# An antibody against a helix-turn-helix protein

The binder covers a mostly helical surface where aromatic and aliphatic side chains lie among charged ones. The target is a helix-turn-helix conjugative transposon-like domain-containing protein from Paenibacillaceae, and the binder is an antibody Fv.

Target: MENKDDAEMITDRQLLELMQAVRQKDPEAMLQLIQLYKEDIVNISKFIHMPKEDAVSEIILEFLEYIQRSD

Starting design: VH: EVQLVESGGVLVKPGGSLKLSCAASGFTLRSYPISWVRQTPEKRLEWVATIIQMIDRMYYTDDVKGRFTVSRDNARNNLFLQMSHLRSEDTGIYYCSRVRPDIGTDFWGRGTTLTVSS VL: DIQMTQSPTSLSVSVGETVTITCRISENIDNELAWYQQKEGKSPQLLVYAASNLADGVPSRFSGSGSGTQYSLKINSLQSEDFGNYYCQHYYNLPLTFGGGTKVEIK

Structure prediction before any mutation:
Amino acid sequence: MENKDDAEMITDRQLLELMQAVRQKDPEAMLQLIQLYKEDIVNISKFIHMPKEDAVSEIILEFLEYIQRSD
Amino acid sequence: EVQLVESGGVLVKPGGSLKLSCAASGFTLRSYPISWVRQTPEKRLEWVATIIQMIDRMYYTDDVKGRFTVSRDNARNNLFLQMSHLRSEDTGIYYCSRVRPDIGTDFWGRGTTLTVSS
Amino acid sequence: DIQMTQSPTSLSVSVGETVTITCRISENIDNELAWYQQKEGKSPQLLVYAASNLADGVPSRFSGSGSGTQYSLKINSLQSEDFGNYYCQHYYNLPLTFGGGTKVEIK
Repeated sequence: MENKDDAEMITDRQLLELMQAVRQKDPEAMLQLIQLYKEDIVNISKFIHMPKEDAVSEIILEFLEYIQRSD
Repeated sequence: EVQLVESGGVLVKPGGSLKLSCAASGFTLRSYPISWVRQTPEKRLEWVATIIQMIDRMYYTDDVKGRFTVSRDNARNNLFLQMSHLRSEDTGIYYCSRVRPDIGTDFWGRGTTLTVSS
Repeated sequence: DIQMTQSPTSLSVSVGETVTITCRISENIDNELAWYQQKEGKSPQLLVYAASNLADGVPSRFSGSGSGTQYSLKINSLQSEDFGNYYCQHYYNLPLTFGGGTKVEIK
């Protein structure tokens, strides 16, 4: 059981299915994955040497690219 | 329970190579930024490297760039620090540590001791 | 790089005394400062995060304070198990630099 709105918790199976949809470039799945990791994305952005908005955008792009490249 | 166990530290001659291991249990290494921190014989703590697996990035202190490489085996929940061209100033206790960006370092491993000496 | 200046370098004190350790930072780190305790032969352990929050299981005789570029760790009524080394660390950005440490030892 998980909450699908802005919930941080989903099952491992649901996460794998979401990642597969992201690998297939489903825009809705990409947004859902970003929302799921939103807090983590913001938290690690401070380790990137650039303005916060640019860092967040860069992390989102790299995160999606990493997911799409890995299995 | 959360554990981090480093291993592989030994005596190595200058110019030598060595690979340290960090094994995690009780949590998934991939889910957190992980740092290597070393403690000098003078008891100073020095940041060595951080891996942020979420974006597949590795960051290194200037002193070790080109000599040290962090790698991972996510299937076994392991990280590694591959070291080459070792110098006497690399001597110390090497910790792997779990980083929470909102808390800092909330868990430290037990440490493994590297001695670089003739 | 953010520079961390920790003082004093060492303290010689008796059980029951109050100890204050100070960490001065080269720039504002928005309270993203942690304190660690390291007992002889052991790994560091988190005491305080976000300048003033006690980590789980840390006795209330420990407290952190400060903001901006200056922070302090206070040990009220020091106990025999509190002797050891103490370090501040910022986690505002990379590199995650540490203070030079404070050795708290028995007088």

All structures and outcomes here come from computational prediction, and none is measured in an assay. Binder residues are marked heavy or light and numbered sequentially along each chain; unmarked residues are the target's. Each round alters the template, meaning the best design so far, and is compared with it.

## Around Lys46 and heavy CDR-H1

Q: Round 1 puts glycine in place of heavy Asp102, phenylalanine in place of light Tyr91, lysine in place of light Tyr92 and isoleucine in place of light Leu96. Light Tyr91 makes a backbone hydrogen bond to Lys46, which heavy Asp102 and light Tyr92 graze; light Leu96 rests on Phe47. What happens?

A: Predicted binding diminishes sharply, and no reliable pose emerges. Losing an acid near Lys46 may contribute, but the changes cannot be separated.

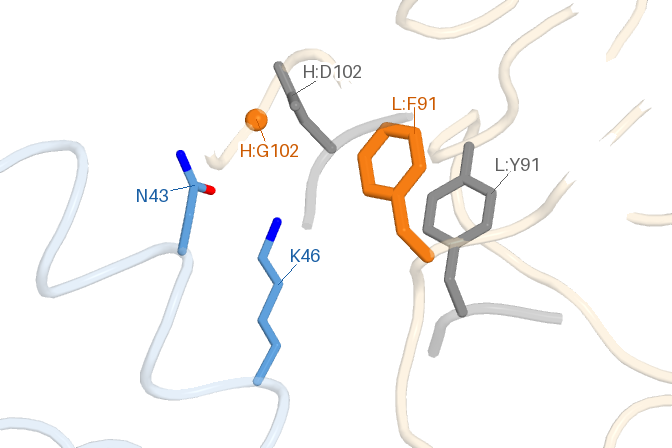
Phenylalanine in place of light Tyr91 and glycine in place of heavy Asp102 near Asn43 and Lys46, with old side chains gray, new ones orange and target residues blue. The close-ups each come from a single predicted structure, whose polar contacts are dashed; the text follows the consensus of the predictions, so the two can differ.

Q: Round 2 tries tryptophan in place of light Tyr91 and glycine in place of light Tyr92, both beside Lys46. How does it fare?

A: It is a far poorer predicted binder, with uncertain placement. Added bulk next to a flexible glycine may unsettle CDR-L3.

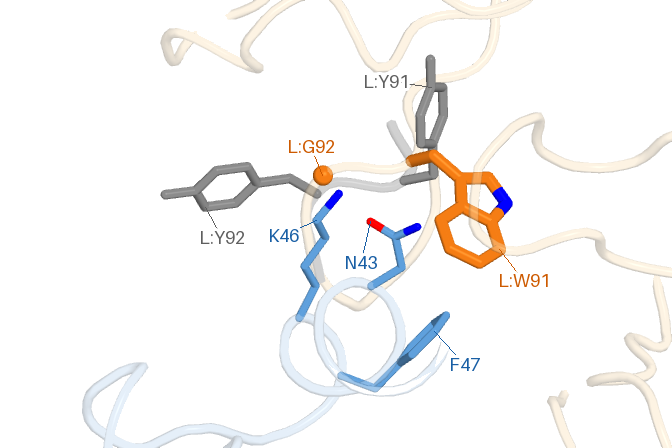
Tryptophan in place of light Tyr91 and glycine in place of light Tyr92, near Lys46 and Phe47.

Q: Round 3 has leucine in place of heavy Arg30, aspartate in place of heavy Tyr59, arginine in place of light Tyr91 and isoleucine in place of light Asn93. Apart from light Tyr91's bond to Lys46, the old contacts are faint, including Tyr66, Ile48 and Phe47. What follows?

A: The set is predicted to diminish binding greatly. Without a dependable pose, contacts cannot explain why.

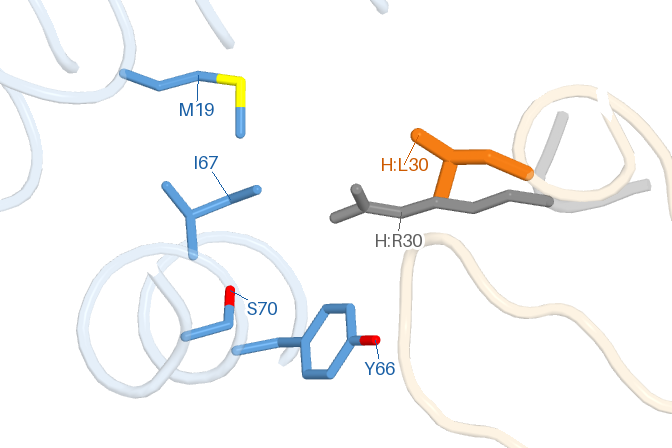
Leucine in place of heavy Arg30, laid onto the template's pose near Met19, Tyr66 and Ile67.

Q: In round 4, glutamine stands in place of heavy Pro33, which brushes Ile44, and serine in place of light Tyr92, which brushes Lys46. What is the effect?

A: This is a poorer predicted binder, and its position is unresolved. Losing either ring might alter a loop's shape.

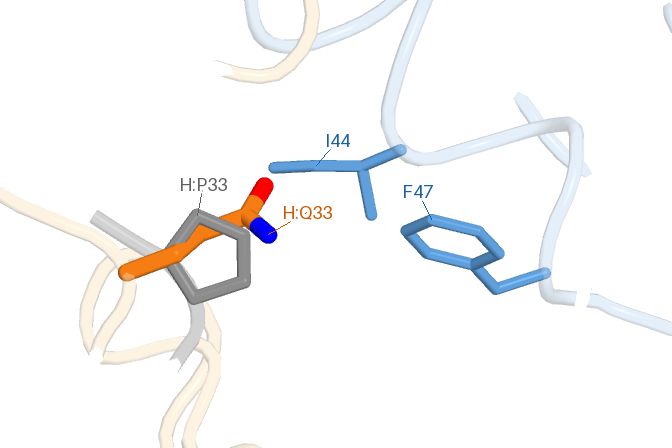
Glutamine in place of heavy Pro33, beside Ile44 and Phe47.

## Heavy CDR-H2 and the helical face

Q: Round 5 puts leucine in place of heavy Met54, valine in place of heavy Ile55, arginine in place of heavy Ile103 and methionine in place of light Leu94. The first two cover a patch including Tyr37, Ile44, Ile59 and Phe63. Heavy Ile103 has no steady partner, while light Leu94 meets Phe47 and makes a backbone hydrogen bond to His49. How does this compare?

A: It is predicted to boost binding and becomes the template. Heavy Leu54 and heavy Val55 keep the same partners. Heavy Arg30 gains Tyr37, heavy Ser31 bonds to Asp40, and heavy Arg57 reaches Ile48, although the His49 bond and light Leu96's packing go. Shorter hydrophobic side chains may seat the heavy chain better, but no single change can take credit.

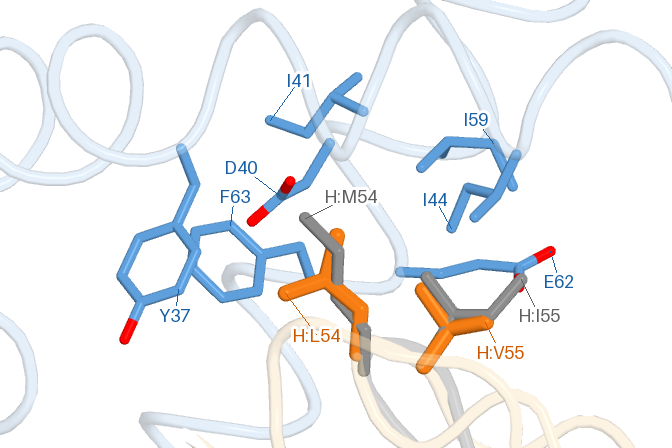
Leucine in place of heavy Met54 and valine in place of heavy Ile55, with Tyr37, Ile44, Ile59 and Phe63.

Q: Round 6 tries lysine in place of heavy Asp56, now grazing Arg69, and phenylalanine in place of light Tyr92, which grazes Lys46 and Phe47. What results?

A: Predicted binding diminishes. Heavy Lys56 only skims Glu62, light Phe92 keeps the faint contacts, and heavy Ser31 loses Asp40. A positive charge near Arg69 may be unfavorable.

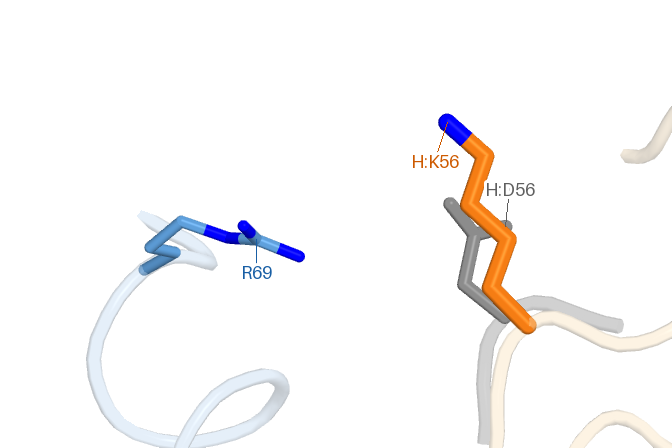
Lysine in place of heavy Asp56, near Arg69.

Q: What about round 7, with threonine in place of heavy Ile52 and isoleucine in place of light Met94? Both old residues lie against Phe47, and heavy Ile52 also meets Ile44.

A: The variant is a poorer predicted binder. The pose shifts, and heavy Gln53 takes over the Asp40 bond. Light Ile94 retains Phe47, but heavy Thr52 keeps only Ile44, suggesting that a small polar side chain covers the ring less well.

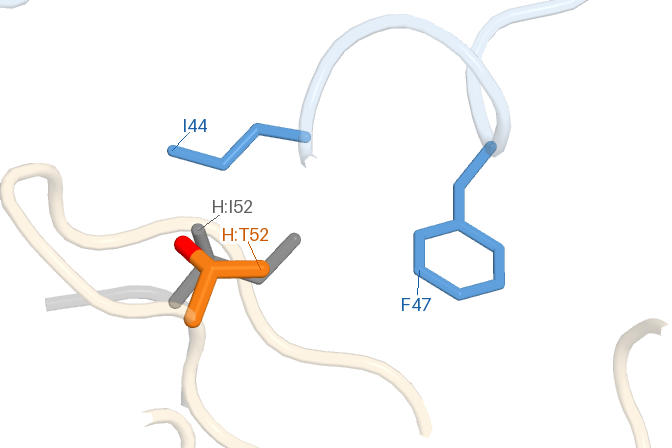
Threonine in place of heavy Ile52, with Ile44 and Phe47.

Q: Round 8 brings isoleucine in place of heavy Leu54 on the hydrophobic patch, asparagine in place of heavy Asp56 near Arg69, leucine in place of light Glu32 and arginine in place of light Tyr92. Light Glu32 forms a salt bridge with Lys46, which light Tyr92 brushes. What is the outcome?

A: Predicted binding diminishes steeply, leaving no trustworthy pose. Removing Lys46's acidic partner while adding a positive charge nearby is a plausible cause.

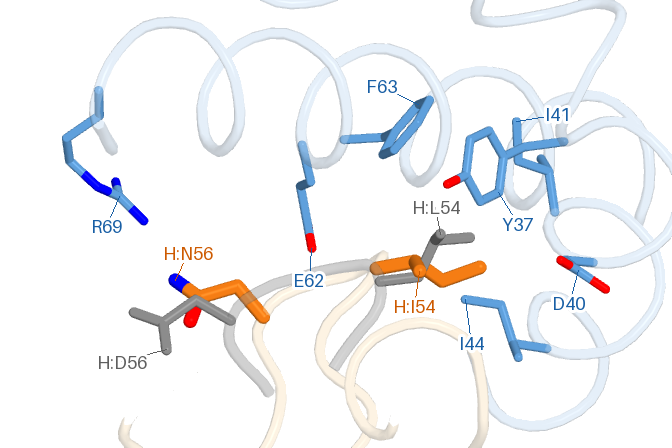
Isoleucine in place of heavy Leu54 and asparagine in place of heavy Asp56, laid onto the template's pose near Tyr37, Phe63 and Arg69.

## Heavy CDR-H1 and CDR-H2 around Tyr37 and Phe63

Q: Round 9 has proline in place of both heavy Arg30 and heavy Leu54, which touch Tyr37. It adds arginine in place of heavy Ser31 and histidine in place of light Tyr91, which bond to Asp40 and Lys46 respectively. How does it fare?

A: Predicted binding is about the same, and the template stays. In a shifted pose, heavy Arg31 pairs with Asp40, heavy Pro30 meets Tyr66, and heavy Pro54 covers Ile59, Glu62 and Phe63. Gains may offset losses such as heavy Arg57's bridge to Glu62. Light His91 keeps the backbone bond, which evidently does not require tyrosine.

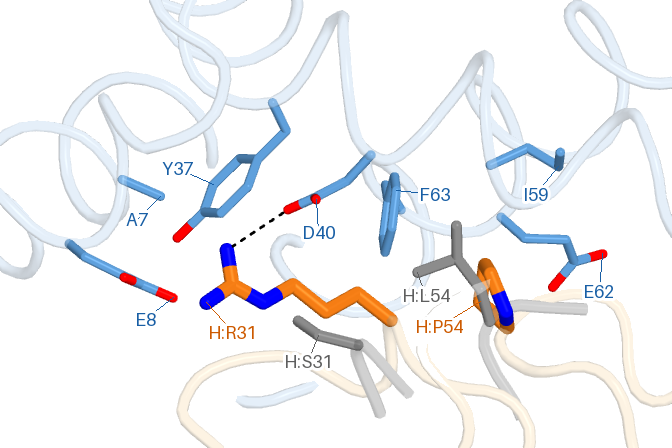
Proline in place of heavy Leu54 and arginine in place of heavy Ser31 near Tyr37, Asp40 and Phe63, with the old binder laid onto the new pose.

Q: Round 10 puts valine in place of heavy Thr28, which lacks a steady contact, and glutamate in place of heavy Arg30, which leans on Tyr37. What happens?

A: The result is a far poorer predicted binder with no settled pose. The new acid may be repelled by a face carrying Asp40 and Glu62.

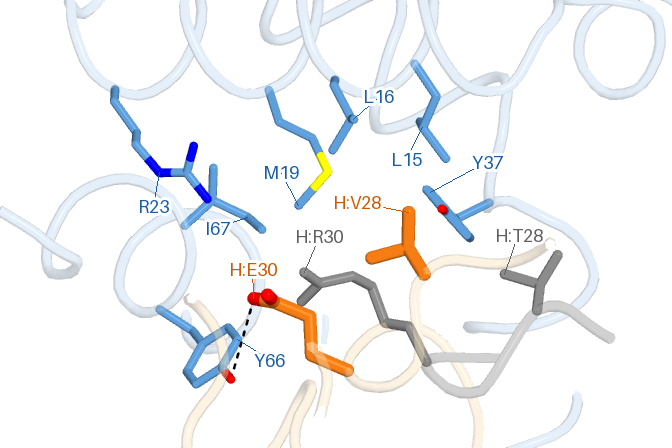
Glutamate in place of heavy Arg30 and valine in place of heavy Thr28, with Met19, Tyr37 and Tyr66.

Q: Round 11 tries serine in place of heavy Val55, which sits against Ile44, Ile59, Glu62 and Phe63, and phenylalanine in place of light Leu96, which skims Phe47. What follows?

A: The pair is predicted to diminish binding greatly, and the binder cannot be placed reliably. A hydroxyl probably suits this largely oily patch poorly, though the added ring could also crowd Phe47.

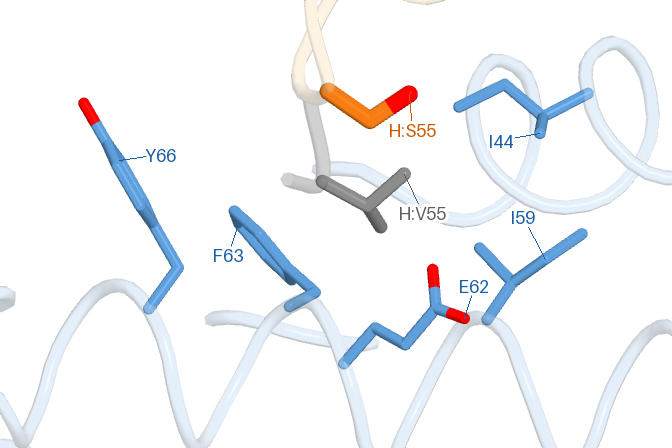
Serine in place of heavy Val55, among Ile44, Ile59 and Phe63.

Q: Round 12 has leucine in place of heavy Arg30 (on Tyr37), arginine in place of heavy Ser31 (bonded to Asp40), methionine in place of heavy Val55 (on the hydrophobic patch) and tyrosine in place of heavy Asp56 (near Arg69). How does it compare?

A: Predicted binding is essentially unchanged, so the template remains. Heavy Leu30 covers Tyr37 and Phe63, heavy Arg31 bridges to Glu8 and Asp40, and heavy Tyr56 engages Tyr66 and Arg69. Heavy Met55 gains Ile48 but gives up Glu62 and Phe63, so gains at the rim may be cancelled at the center.

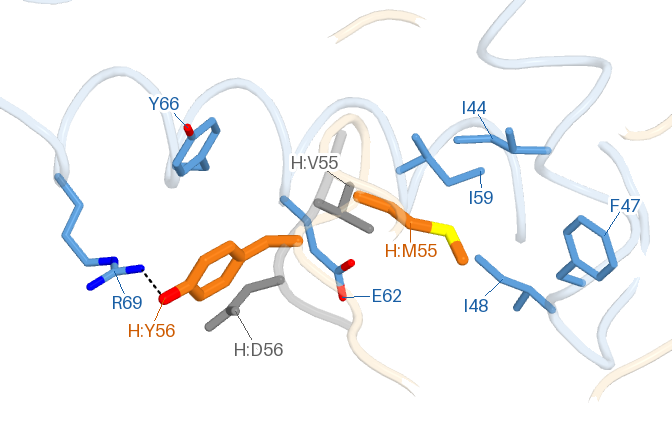
Methionine in place of heavy Val55 and tyrosine in place of heavy Asp56, with Ile48, Ile59, Tyr66 and Arg69.

Q: Round 13 combines arginine in place of heavy Ser31 (bonded to Asp40), leucine in place of heavy Val55 (on the patch), lysine in place of heavy Arg57 (against Ile48, paired with Glu62) and lysine in place of light Tyr92 (beside Lys46). What results?

A: It is a much poorer predicted binder. Heavy Arg31 pairs with Asp40, but heavy Lys57 holds nothing steadily and heavy Leu55 misses Glu62 and Phe63. Round 9 tolerates losing the Glu62 bridge, so accumulated losses are the likelier explanation.

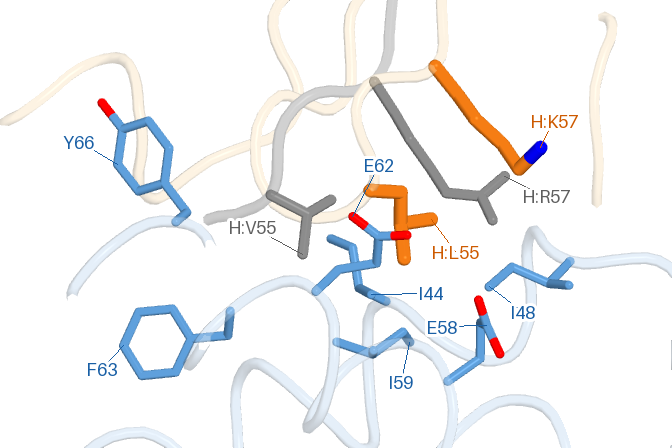
Leucine in place of heavy Val55 and lysine in place of heavy Arg57, with Ile48, Glu58 and Glu62.

## The loops around Phe47 and the CDR-H1 edge

Q: Round 14 puts phenylalanine in place of heavy Arg30, on Tyr37, and glutamine in place of heavy Pro101. This CDR-H3 proline nestles against Asn43, Ile44, Lys46 and Phe47, with a backbone bond to Lys46. What is the effect?

A: Predicted binding diminishes sharply, with no credible pose. Glutamine may be too long for this snug site, although the phenylalanine could share the blame.

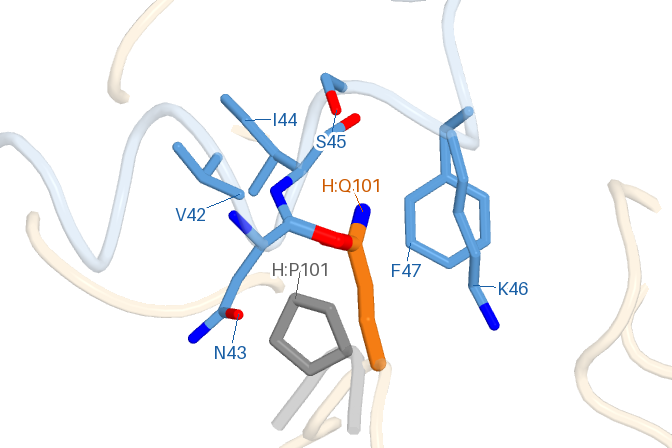
Glutamine in place of heavy Pro101, beside Asn43, Lys46 and Phe47.

Q: Round 15 tries asparagine in place of heavy Arg100, which has no steady partner, and tyrosine in place of light Asn93, which grazes Phe47. How does it fare?

A: This better predicted binder becomes the template. Light Tyr93 lies against Phe47 and His49. Heavy Pro33 and heavy Val99 also close on Phe47, and light Met94 bonds to it backbone to backbone, while heavy Pro101 loses Ile44. Fuller enclosure of Phe47 probably helps, though either change could contribute.

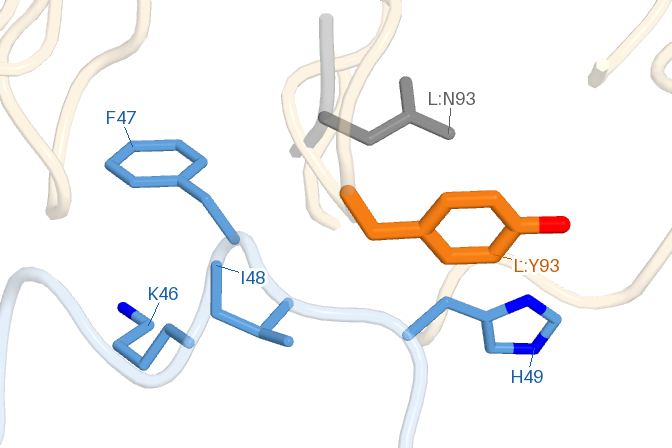
Tyrosine in place of light Asn93, with Phe47 and His49.

Q: Round 16 has threonine in place of heavy Pro33 (on Ile44 and Phe47), leucine in place of heavy Ile52 (on Ile44), alanine in place of heavy Gln53 (brushing Tyr66) and serine in place of heavy Pro101 (on Asn43 and Phe47, bonded to Lys46). What happens?

A: Together they are predicted to boost binding, and all enter the template. Heavy Thr33, heavy Leu52 and heavy Ser101 meet Phe47, heavy Arg57 gains a bridge to Glu58, and heavy Asn74 in the framework bonds to Tyr66. The proline's Lys46 bond goes, as do contacts with Asp40 and Ile41. Small replacements for the prolines may let the loops settle more favorably.

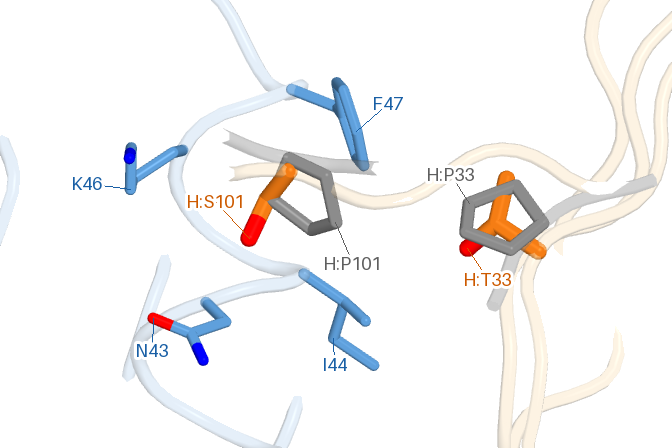
Serine in place of heavy Pro101 and threonine in place of heavy Pro33, with Asn43, Ile44 and Phe47.

Q: Round 17 puts proline in place of heavy Thr28 and asparagine in place of heavy Ser31, neither now in steady contact with the target. What follows?

A: Predicted binding holds about level, and the template is kept. Neither new residue finds a partner. Light Glu32 loses its bridge to Lys46, a distant effect the contacts do not explain.

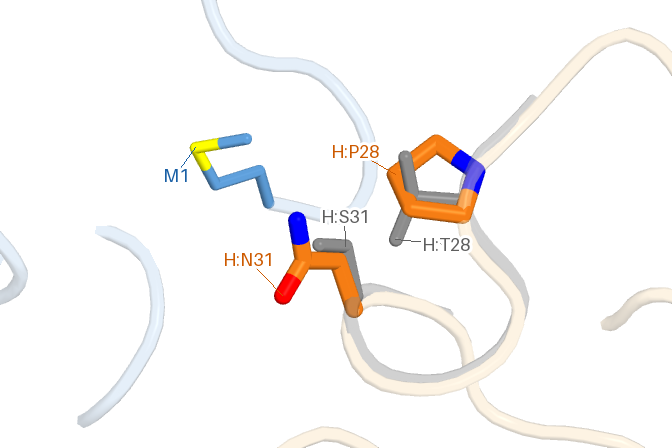
Asparagine in place of heavy Ser31 and proline in place of heavy Thr28, with the target's Met1.

## The whole interface

The best design carries the changes from rounds 5, 15 and 16. It is a far better predicted binder than the start, with a confidently modelled interface.

Final design: VH: EVQLVESGGVLVKPGGSLKLSCAASGFTLRSYTISWVRQTPEKRLEWVATILALVDRMYYTDDVKGRFTVSRDNARNNLFLQMSHLRSEDTGIYYCSRVNSDRGTDFWGRGTTLTVSS VL: DIQMTQSPTSLSVSVGETVTITCRISENIDNELAWYQQKEGKSPQLLVYAASNLADGVPSRFSGSGSGTQYSLKINSLQSEDFGNYYCQHYYYMPLTFGGGTKVEIK

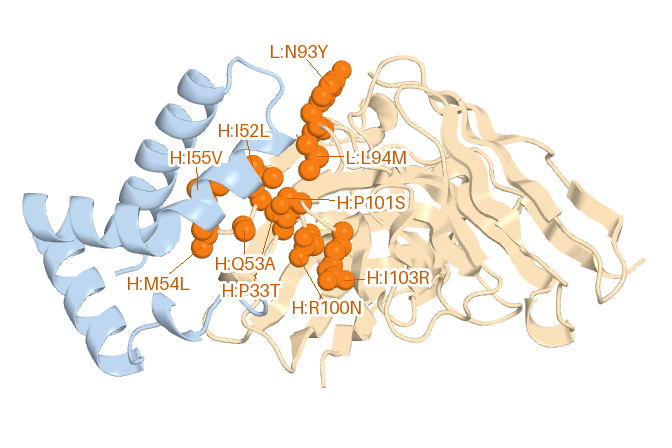
The final complex, with the target pale blue, the binder pale orange and side chains that differ from the start as orange spheres.

The predictions favor surrounding Phe47 with compact side chains at heavy 33, 99 and 101, aliphatic ones at heavy 52, light 94 and light 96, and an aromatic ring at light 93. They also favor modest hydrophobic residues at heavy 54 and 55 against Tyr37, Ile59 and Phe63. Complementary charges border this core: heavy Arg57 for Glu58 and Glu62, heavy Asp56 for Arg69, and light Glu32 with heavy Asp102 for Lys46.

Because the changes always come in groups, the warnings are tentative. The predictions favor avoiding small polar residues at heavy 52 and 55, an acid at heavy 30, lysine at heavy 56 or 57, a long side chain at heavy 101, and the loss of acids near Lys46. They also favor keeping light Tyr92, since every variant replacing it is a poorer predicted binder despite its faint contacts.